# Side-chain swaps in a nanobody designed against UDP-glucose 4-epimerase

The target was UDP-glucose 4-epimerase: MKRLSSTPKALEVVTMLEDKFGRLMFYQAGGCCEGTQPQCFEEGGFYLRTGDVCIGQIKDFKFWIDKDLFEYWKFSHFELDVVDGFGPGGFSLETPYGKTFKVNYTLFSPDELDQLEPISRFGED

The starting nanobody, numbered sequentially along its chain, was: QLQLVESGGGLVQAGGSMRLSCAASRNIENYFMGWHRQAPGKQRELVAKISDLGIYYADSVKGRFTISRDNTKNTVYLQMNSLKVEDTAVYYCAARSRYELEPYWGQGTQVTVSS

All structures and effects on binding described here came from computation, and none was measured.

## Round 1: Tyr99Phe

Tyr99, in the binder's CDR3, lay against target Tyr47. Swapping it for phenylalanine gave a design inferior by the score, so the starting sequence remained the parent. The ring still met Tyr47, although binder Lys49 lost touch with target Phe91. The missing hydroxyl had made no evident hydrogen bond to the target, so the local contacts did not explain the cost.

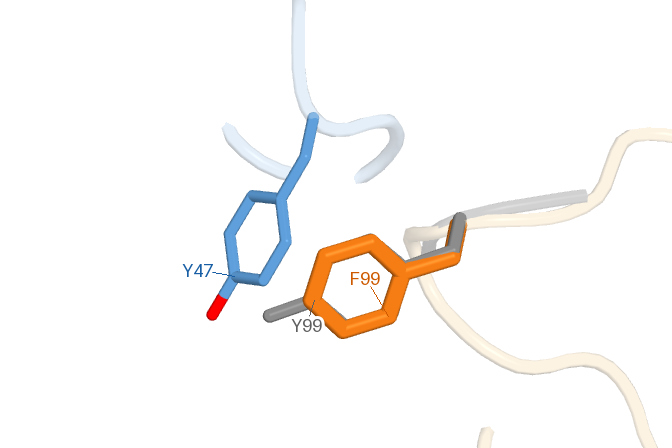
Tyr99Phe beside target Tyr47, with the old side chain in gray, the new one in orange and the target in blue. In every panel, a dashed line is a polar contact in that particular model; the text counts only contacts that most of the models share.

## Round 2: Arg98Lys

Arg98 in CDR3 hydrogen-bonded to the backbone of target Gly44, rested on Gly45 and Tyr47, and shared a main-chain hydrogen bond with Tyr47. The lysine variant was about level with the parent by the score and was not kept. It lost the Gly44 bond but retained the position's other contacts, while binder Lys49 again left target Phe91. The bond to Gly44 therefore seemed dispensable.

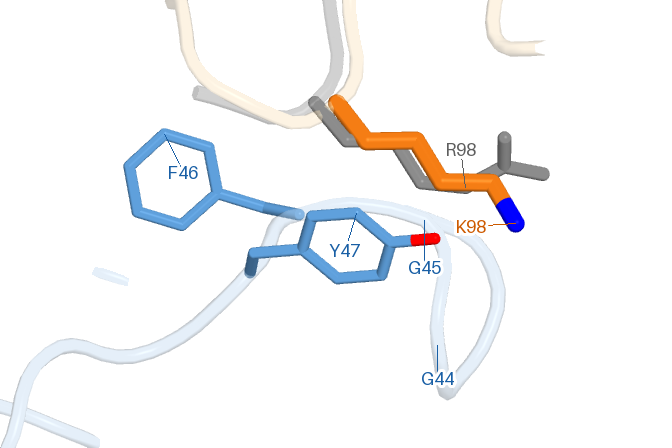
Arg98Lys beside target Gly44, Gly45, Phe46 and Tyr47.

## Round 3: Arg96Gln and Arg98Ser

Both CDR3 arginines became shorter, neutral residues. Arg96 had touched target Phe41 and Phe91 and hydrogen-bonded to the Gly45 backbone, while Arg98 had followed the target loop from Gly44 to Tyr47. By the score, the pair was far inferior, and the binder could no longer be placed reliably. Arginine offers a long, partly flat surface as well as a charge, and losing either may have mattered.

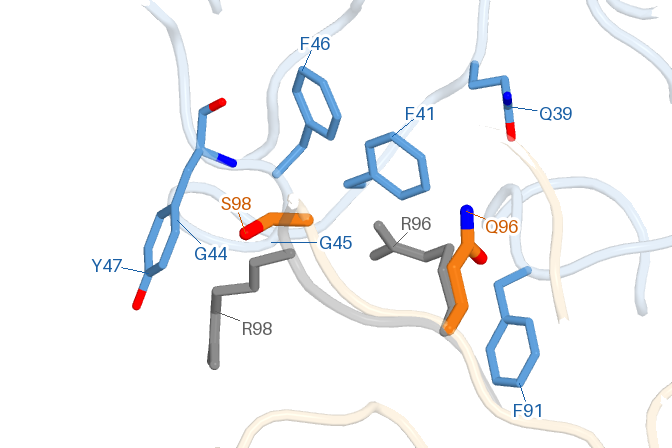
Arg96Gln and Arg98Ser laid onto the parent's pose, near target Phe41, Gly45, Tyr47 and Phe91.

## Round 4: Tyr56Met

Tyr56 in CDR2 sat against target Phe21 and Pro96 and hydrogen-bonded to Tyr97. Methionine here proved superior by the score, and this design became the parent. Met56 kept both nonpolar contacts without the hydrogen bond. Its flexible, hydrophobic chain probably fitted between the target's phenyl and proline rings more comfortably than a rigid phenol did.

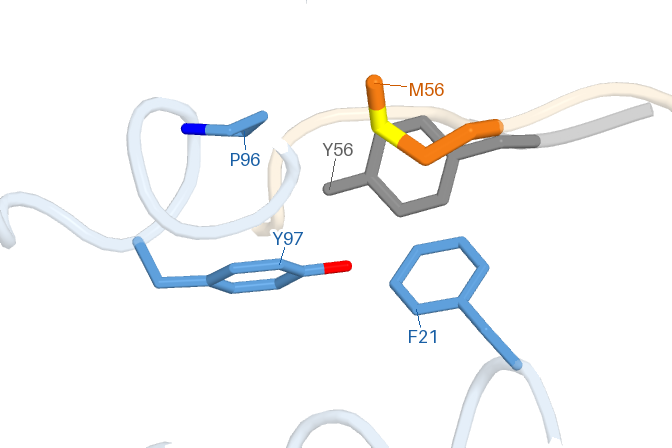
Tyr56Met among target Phe21, Pro96 and Tyr97.

## Round 5: Met56Trp and Pro103Trp

Tryptophan replaced both Met56, which touched target Phe21 and Pro96, and CDR3 Pro103, which touched target Phe91. The result was far inferior to the parent by the score, and no dependable model of the complex emerged. A bulky indole could have crowded either site, and removing proline could have altered the loop, but these effects could not be separated.

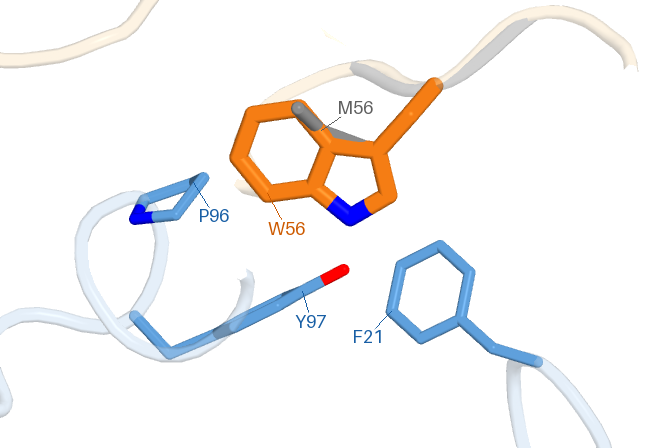
Met56Trp laid onto the parent's pose, beside target Phe21, Pro96 and Tyr97.

## Round 6: Tyr99Lys

Lysine took the place of Tyr99, the CDR3 ring lying on target Tyr47. This variant was inferior by the score by a wide margin, and its position on the target was uncertain. Phenylalanine had cost less in round 1 and had preserved the contact, which suggested that an aromatic face suited Tyr47 better than a flexible, charged chain.

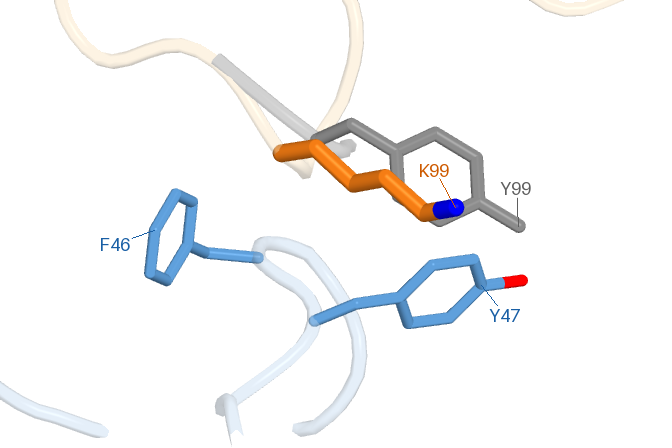
Tyr99Lys superimposed on the parent's pose, with target Phe46 and Tyr47.

## Round 7: Ala95Val and Arg98Val

Two CDR3 residues became valine: Ala95, which only grazed target Phe91, and Arg98, which engaged target Gly44, Gly45 and Tyr47. The design came out inferior by the score. Val95 still hardly reached Phe91, while Val98 kept its packing and main-chain bond with Tyr47 but lost both glycines. Valine may have been too short at 98 or too bulky at 95.

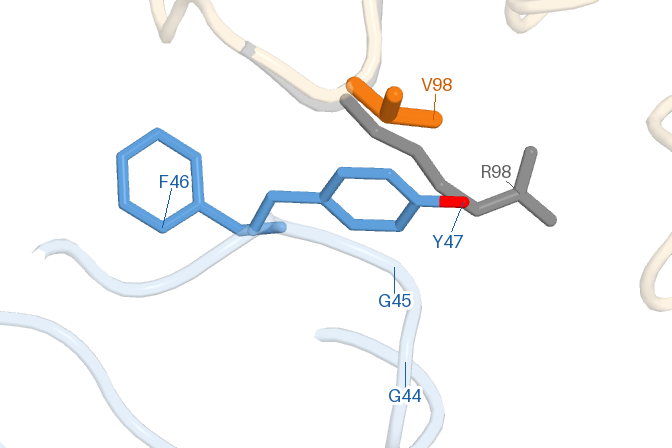
Arg98Val against the target loop from Gly44 to Tyr47.

## Round 8: Arg98Val and Leu101Gln

Arg98, on the target's Gly44 to Tyr47 loop, again became valine, this time with glutamine replacing Leu101. That CDR3 leucine had nestled among target Tyr27, Ala29, Phe41 and Phe46. Judged by the score, the combination was far inferior, and it yielded no trustworthy binding geometry. Since Val98 had allowed a defined complex in round 7, suspicion fell on placing a polar amide in a hydrophobic patch, although Leu101Gln was not tested alone.

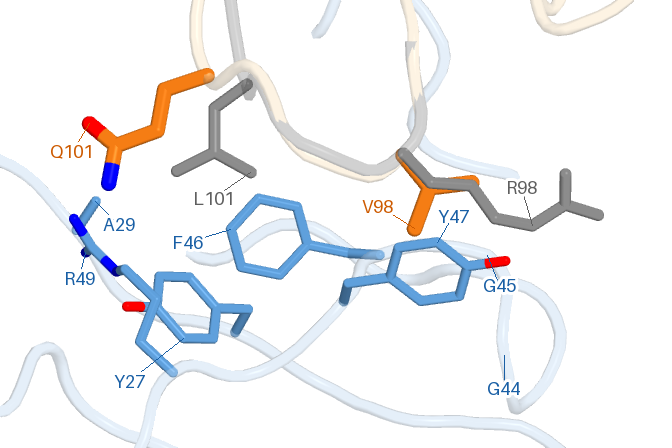
Arg98Val and Leu101Gln laid onto the parent's pose, near target Tyr27, Ala29, Phe46 and Tyr47.

## Round 9: Arg96Phe and Tyr99Ile

Phenylalanine replaced Arg96, which spanned target Phe41, Phe91 and the Gly45 backbone, and isoleucine replaced Tyr99, the neighbor of target Tyr47. The parent was far superior by the score, and the variant had no clear placement. Phenylalanine cannot donate a side-chain hydrogen bond, and isoleucine has no flat ring, so either swap could have been responsible.

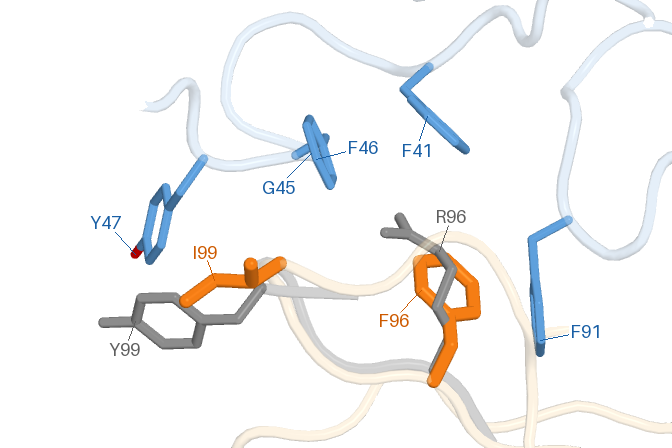
Arg96Phe and Tyr99Ile superimposed on the parent's pose, with target Phe41, Gly45, Tyr47 and Phe91.

## Round 10: Arg98Met

Methionine removed the charge of Arg98, which bonded to target Gly44 and lay across Gly45 and Tyr47. The two designs were comparable by the score, and the parent stayed. Like lysine, methionine gave up Gly44 while keeping the packing on Gly45 and Tyr47 and the main-chain bond. Covering this loop apparently mattered more than carrying a positive charge.

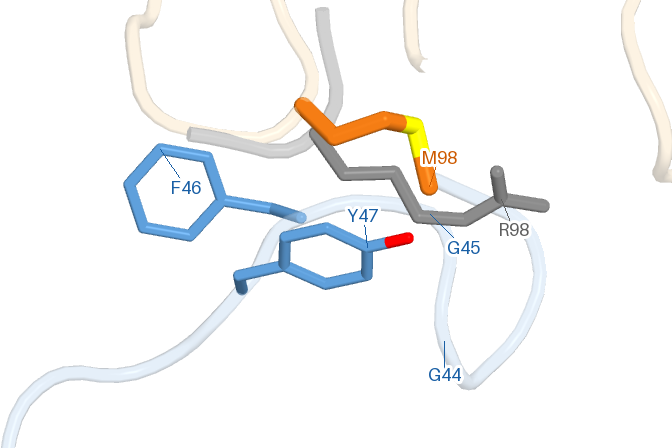
Arg98Met beside target Gly44, Gly45, Phe46 and Tyr47.

## Round 11: Leu53His and Ala94Gly

CDR2 Leu53, which leaned on target Glu42, became histidine, and CDR3 Ala94, which met target Phe91, became glycine. Together the swaps were inferior by the score. His53 found no consistent partner, Gly94 only brushed Phe91, and binder Phe32 lost its contact with target Gly45. Thinner packing was a plausible cause, though each swap's share was unknown.

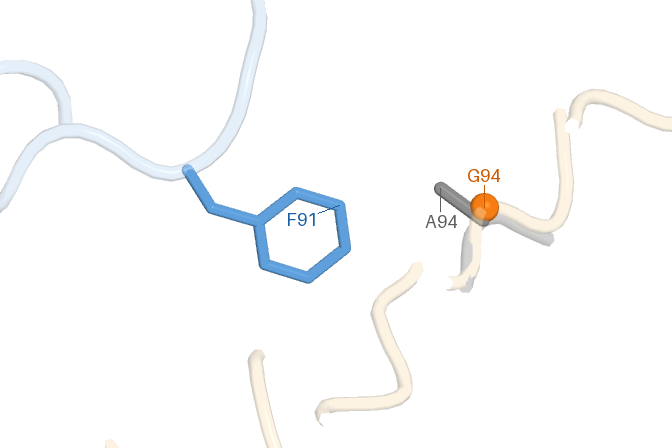
Ala94Gly next to target Phe91.

## Round 12: Ala95Leu

Ala95, in marginal contact with target Phe91, was enlarged to leucine. That single swap left the design far inferior by the score, with no reliable arrangement of the two proteins. Alanine's slight contact did not explain so large a loss. A bigger side chain may have disturbed the base of CDR3, which would also fit the result with valine in round 7.

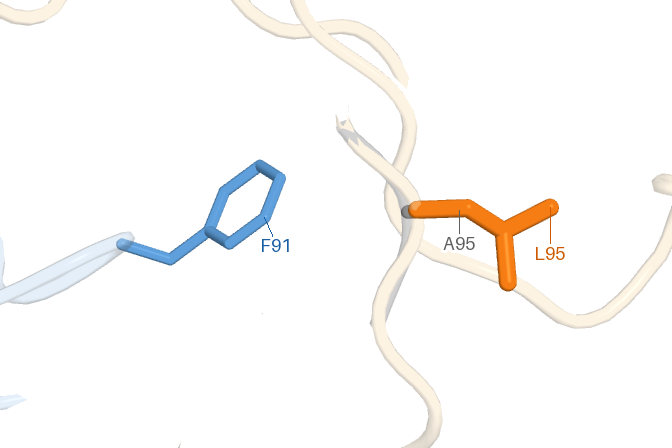
Ala95Leu laid onto the parent's pose, near target Phe91.

## Round 13: Phe32Gln and Arg98Phe

Glutamine replaced CDR1 Phe32, which touched target Gly45 and Phe91, and phenylalanine replaced Arg98 on the target's Gly44 to Tyr47 loop. By the score this design was far superior, and it became the parent, carrying both swaps along with Met56.

Gln32 retained only the Phe91 contact. Phe98 lost the Gly44 bond but covered Gly45 and Tyr47 and kept the main-chain bond. Elsewhere, binder Asp59 gained a salt bridge to target Lys20. A flat ring could plausibly lie well on a glycine's exposed backbone beside a tyrosine, but this round alone could not apportion the gain.

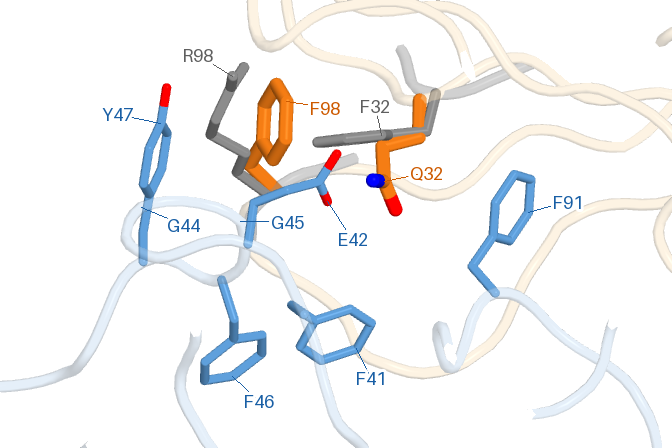
Phe32Gln and Arg98Phe with target residues including Gly45, Tyr47 and Phe91.

## Round 14: Leu53Asn

Leu53, resting against target Glu42, was exchanged for asparagine, which is similar in shape but polar. The variant was far inferior to the new parent by the score. Asn53 left Glu42 and merely skimmed target Gly44 and Gly45. Binder Ala58 gained a contact with target Pro96, while binder Leu46 lost one with target Phe91. As histidine had also failed to hold Glu42, the position seemed to need a nonpolar group, perhaps to cover the glutamate's methylenes.

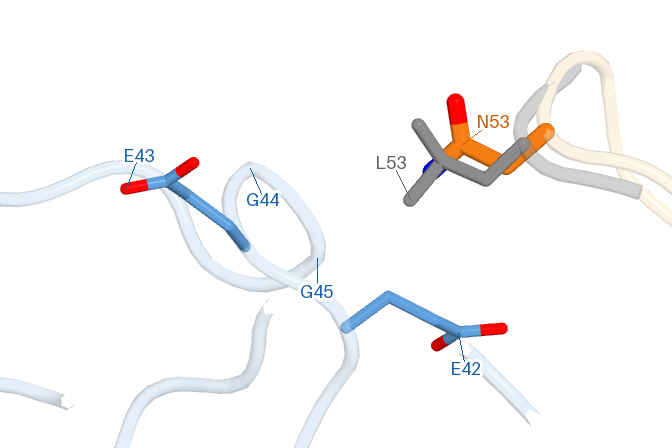
Leu53Asn beside target Glu42, Glu43, Gly44 and Gly45.

## Round 15: Met56Lys

Met56, lying on target Phe21 and Pro96, became lysine. The outcome was a design far inferior by the score. Lys56 reached only Phe21. In the binder's framework, His36 and Gln43 lost their hydrogen bonds to the backbones of target Gly90 and Phe86, respectively, and Glu45 parted from Phe86. Flexibility alone was evidently insufficient, and a charge at this nonpolar site may have shifted the whole binder.

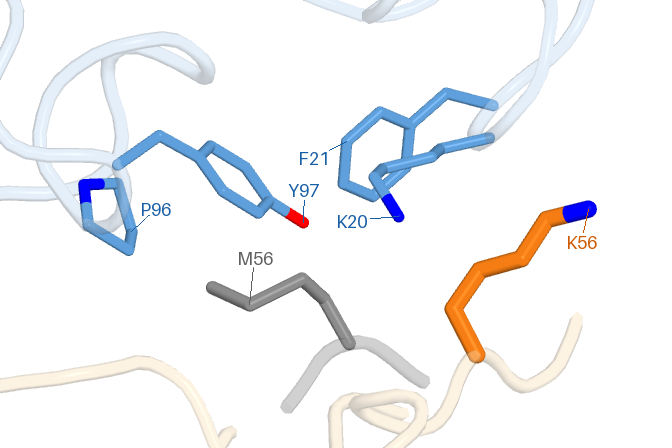
Met56Lys among target Lys20, Phe21, Pro96 and Tyr97.

## Round 16: Phe98Arg

Phe98, which covered target Gly45 and Tyr47, was returned to arginine with Gln32 left in place. The reversion was far inferior by the score, and the complex could not be modelled with confidence. Phe32Gln alone thus did not reproduce the gain of round 13, which depended on Phe98, probably through its ring packing. Whether Gln32 helped alongside that ring remained open, because Phe98 was never paired with Phe32.

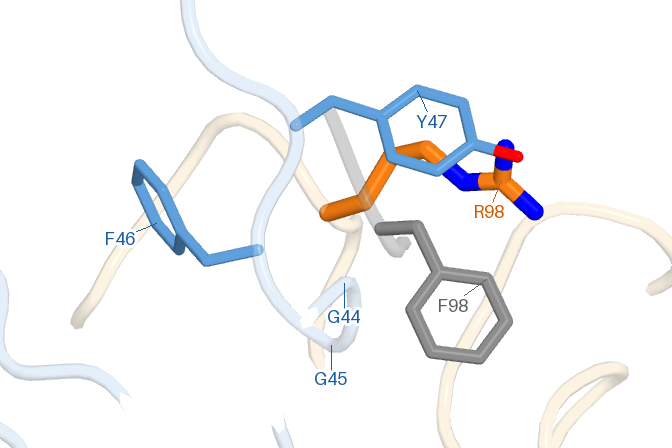
Phe98Arg laid onto the parent's pose, along target Gly44 to Tyr47.

## The design with Phe32Gln, Tyr56Met and Arg98Phe

The best design overall came from round 13. It was far superior to the start by the score, and its interface was predicted with confidence.

Its sequence was: QLQLVESGGGLVQAGGSMRLSCAASRNIENYQMGWHRQAPGKQRELVAKISDLGIMYADSVKGRFTISRDNTKNTVYLQMNSLKVEDTAVYYCAARSFYELEPYWGQGTQVTVSS

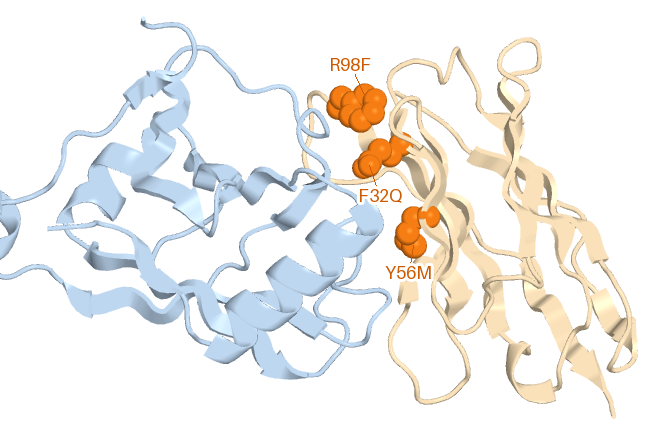
The whole final complex, with the target in pale blue, the binder in pale orange and the side chains changed by Phe32Gln, Tyr56Met and Arg98Phe as orange spheres.

## What the target wanted from a binder

The predictions favored close, largely nonpolar coverage of the target's aromatic residues and loops. The clearest preferences in the binder were phenylalanine at 98 over target Gly45 and Tyr47, at least alongside Gln32, and tyrosine at 99 against the same Tyr47. In CDR2, they favored flexible, uncharged methionine at 56 against target Phe21 and Pro96, and leucine at 53 against target Glu42. Position 95 did best when small.

Evidence from paired swaps, and so less certain, supported keeping binder Ala94, Arg96 and Pro103 around target Phe91, and Leu101 against target Tyr27, Phe41 and Phe46. The modelled interface also drew on framework contacts with target Phe86, Gly90 and Phe91, and on salt bridges from binder Lys49 to target Glu42 and from binder Asp59 to target Lys20, none of which was tested directly.

The predictions argued against lysine at 56 or 99, a polar residue at 53, added bulk at 95, and arginine at 98 alongside Gln32. Side-chain hydrogen bonds at 56 and 98 were not worth protecting for their own sake, since both gains in predicted binding gave one up while keeping a hydrophobic side chain against the target.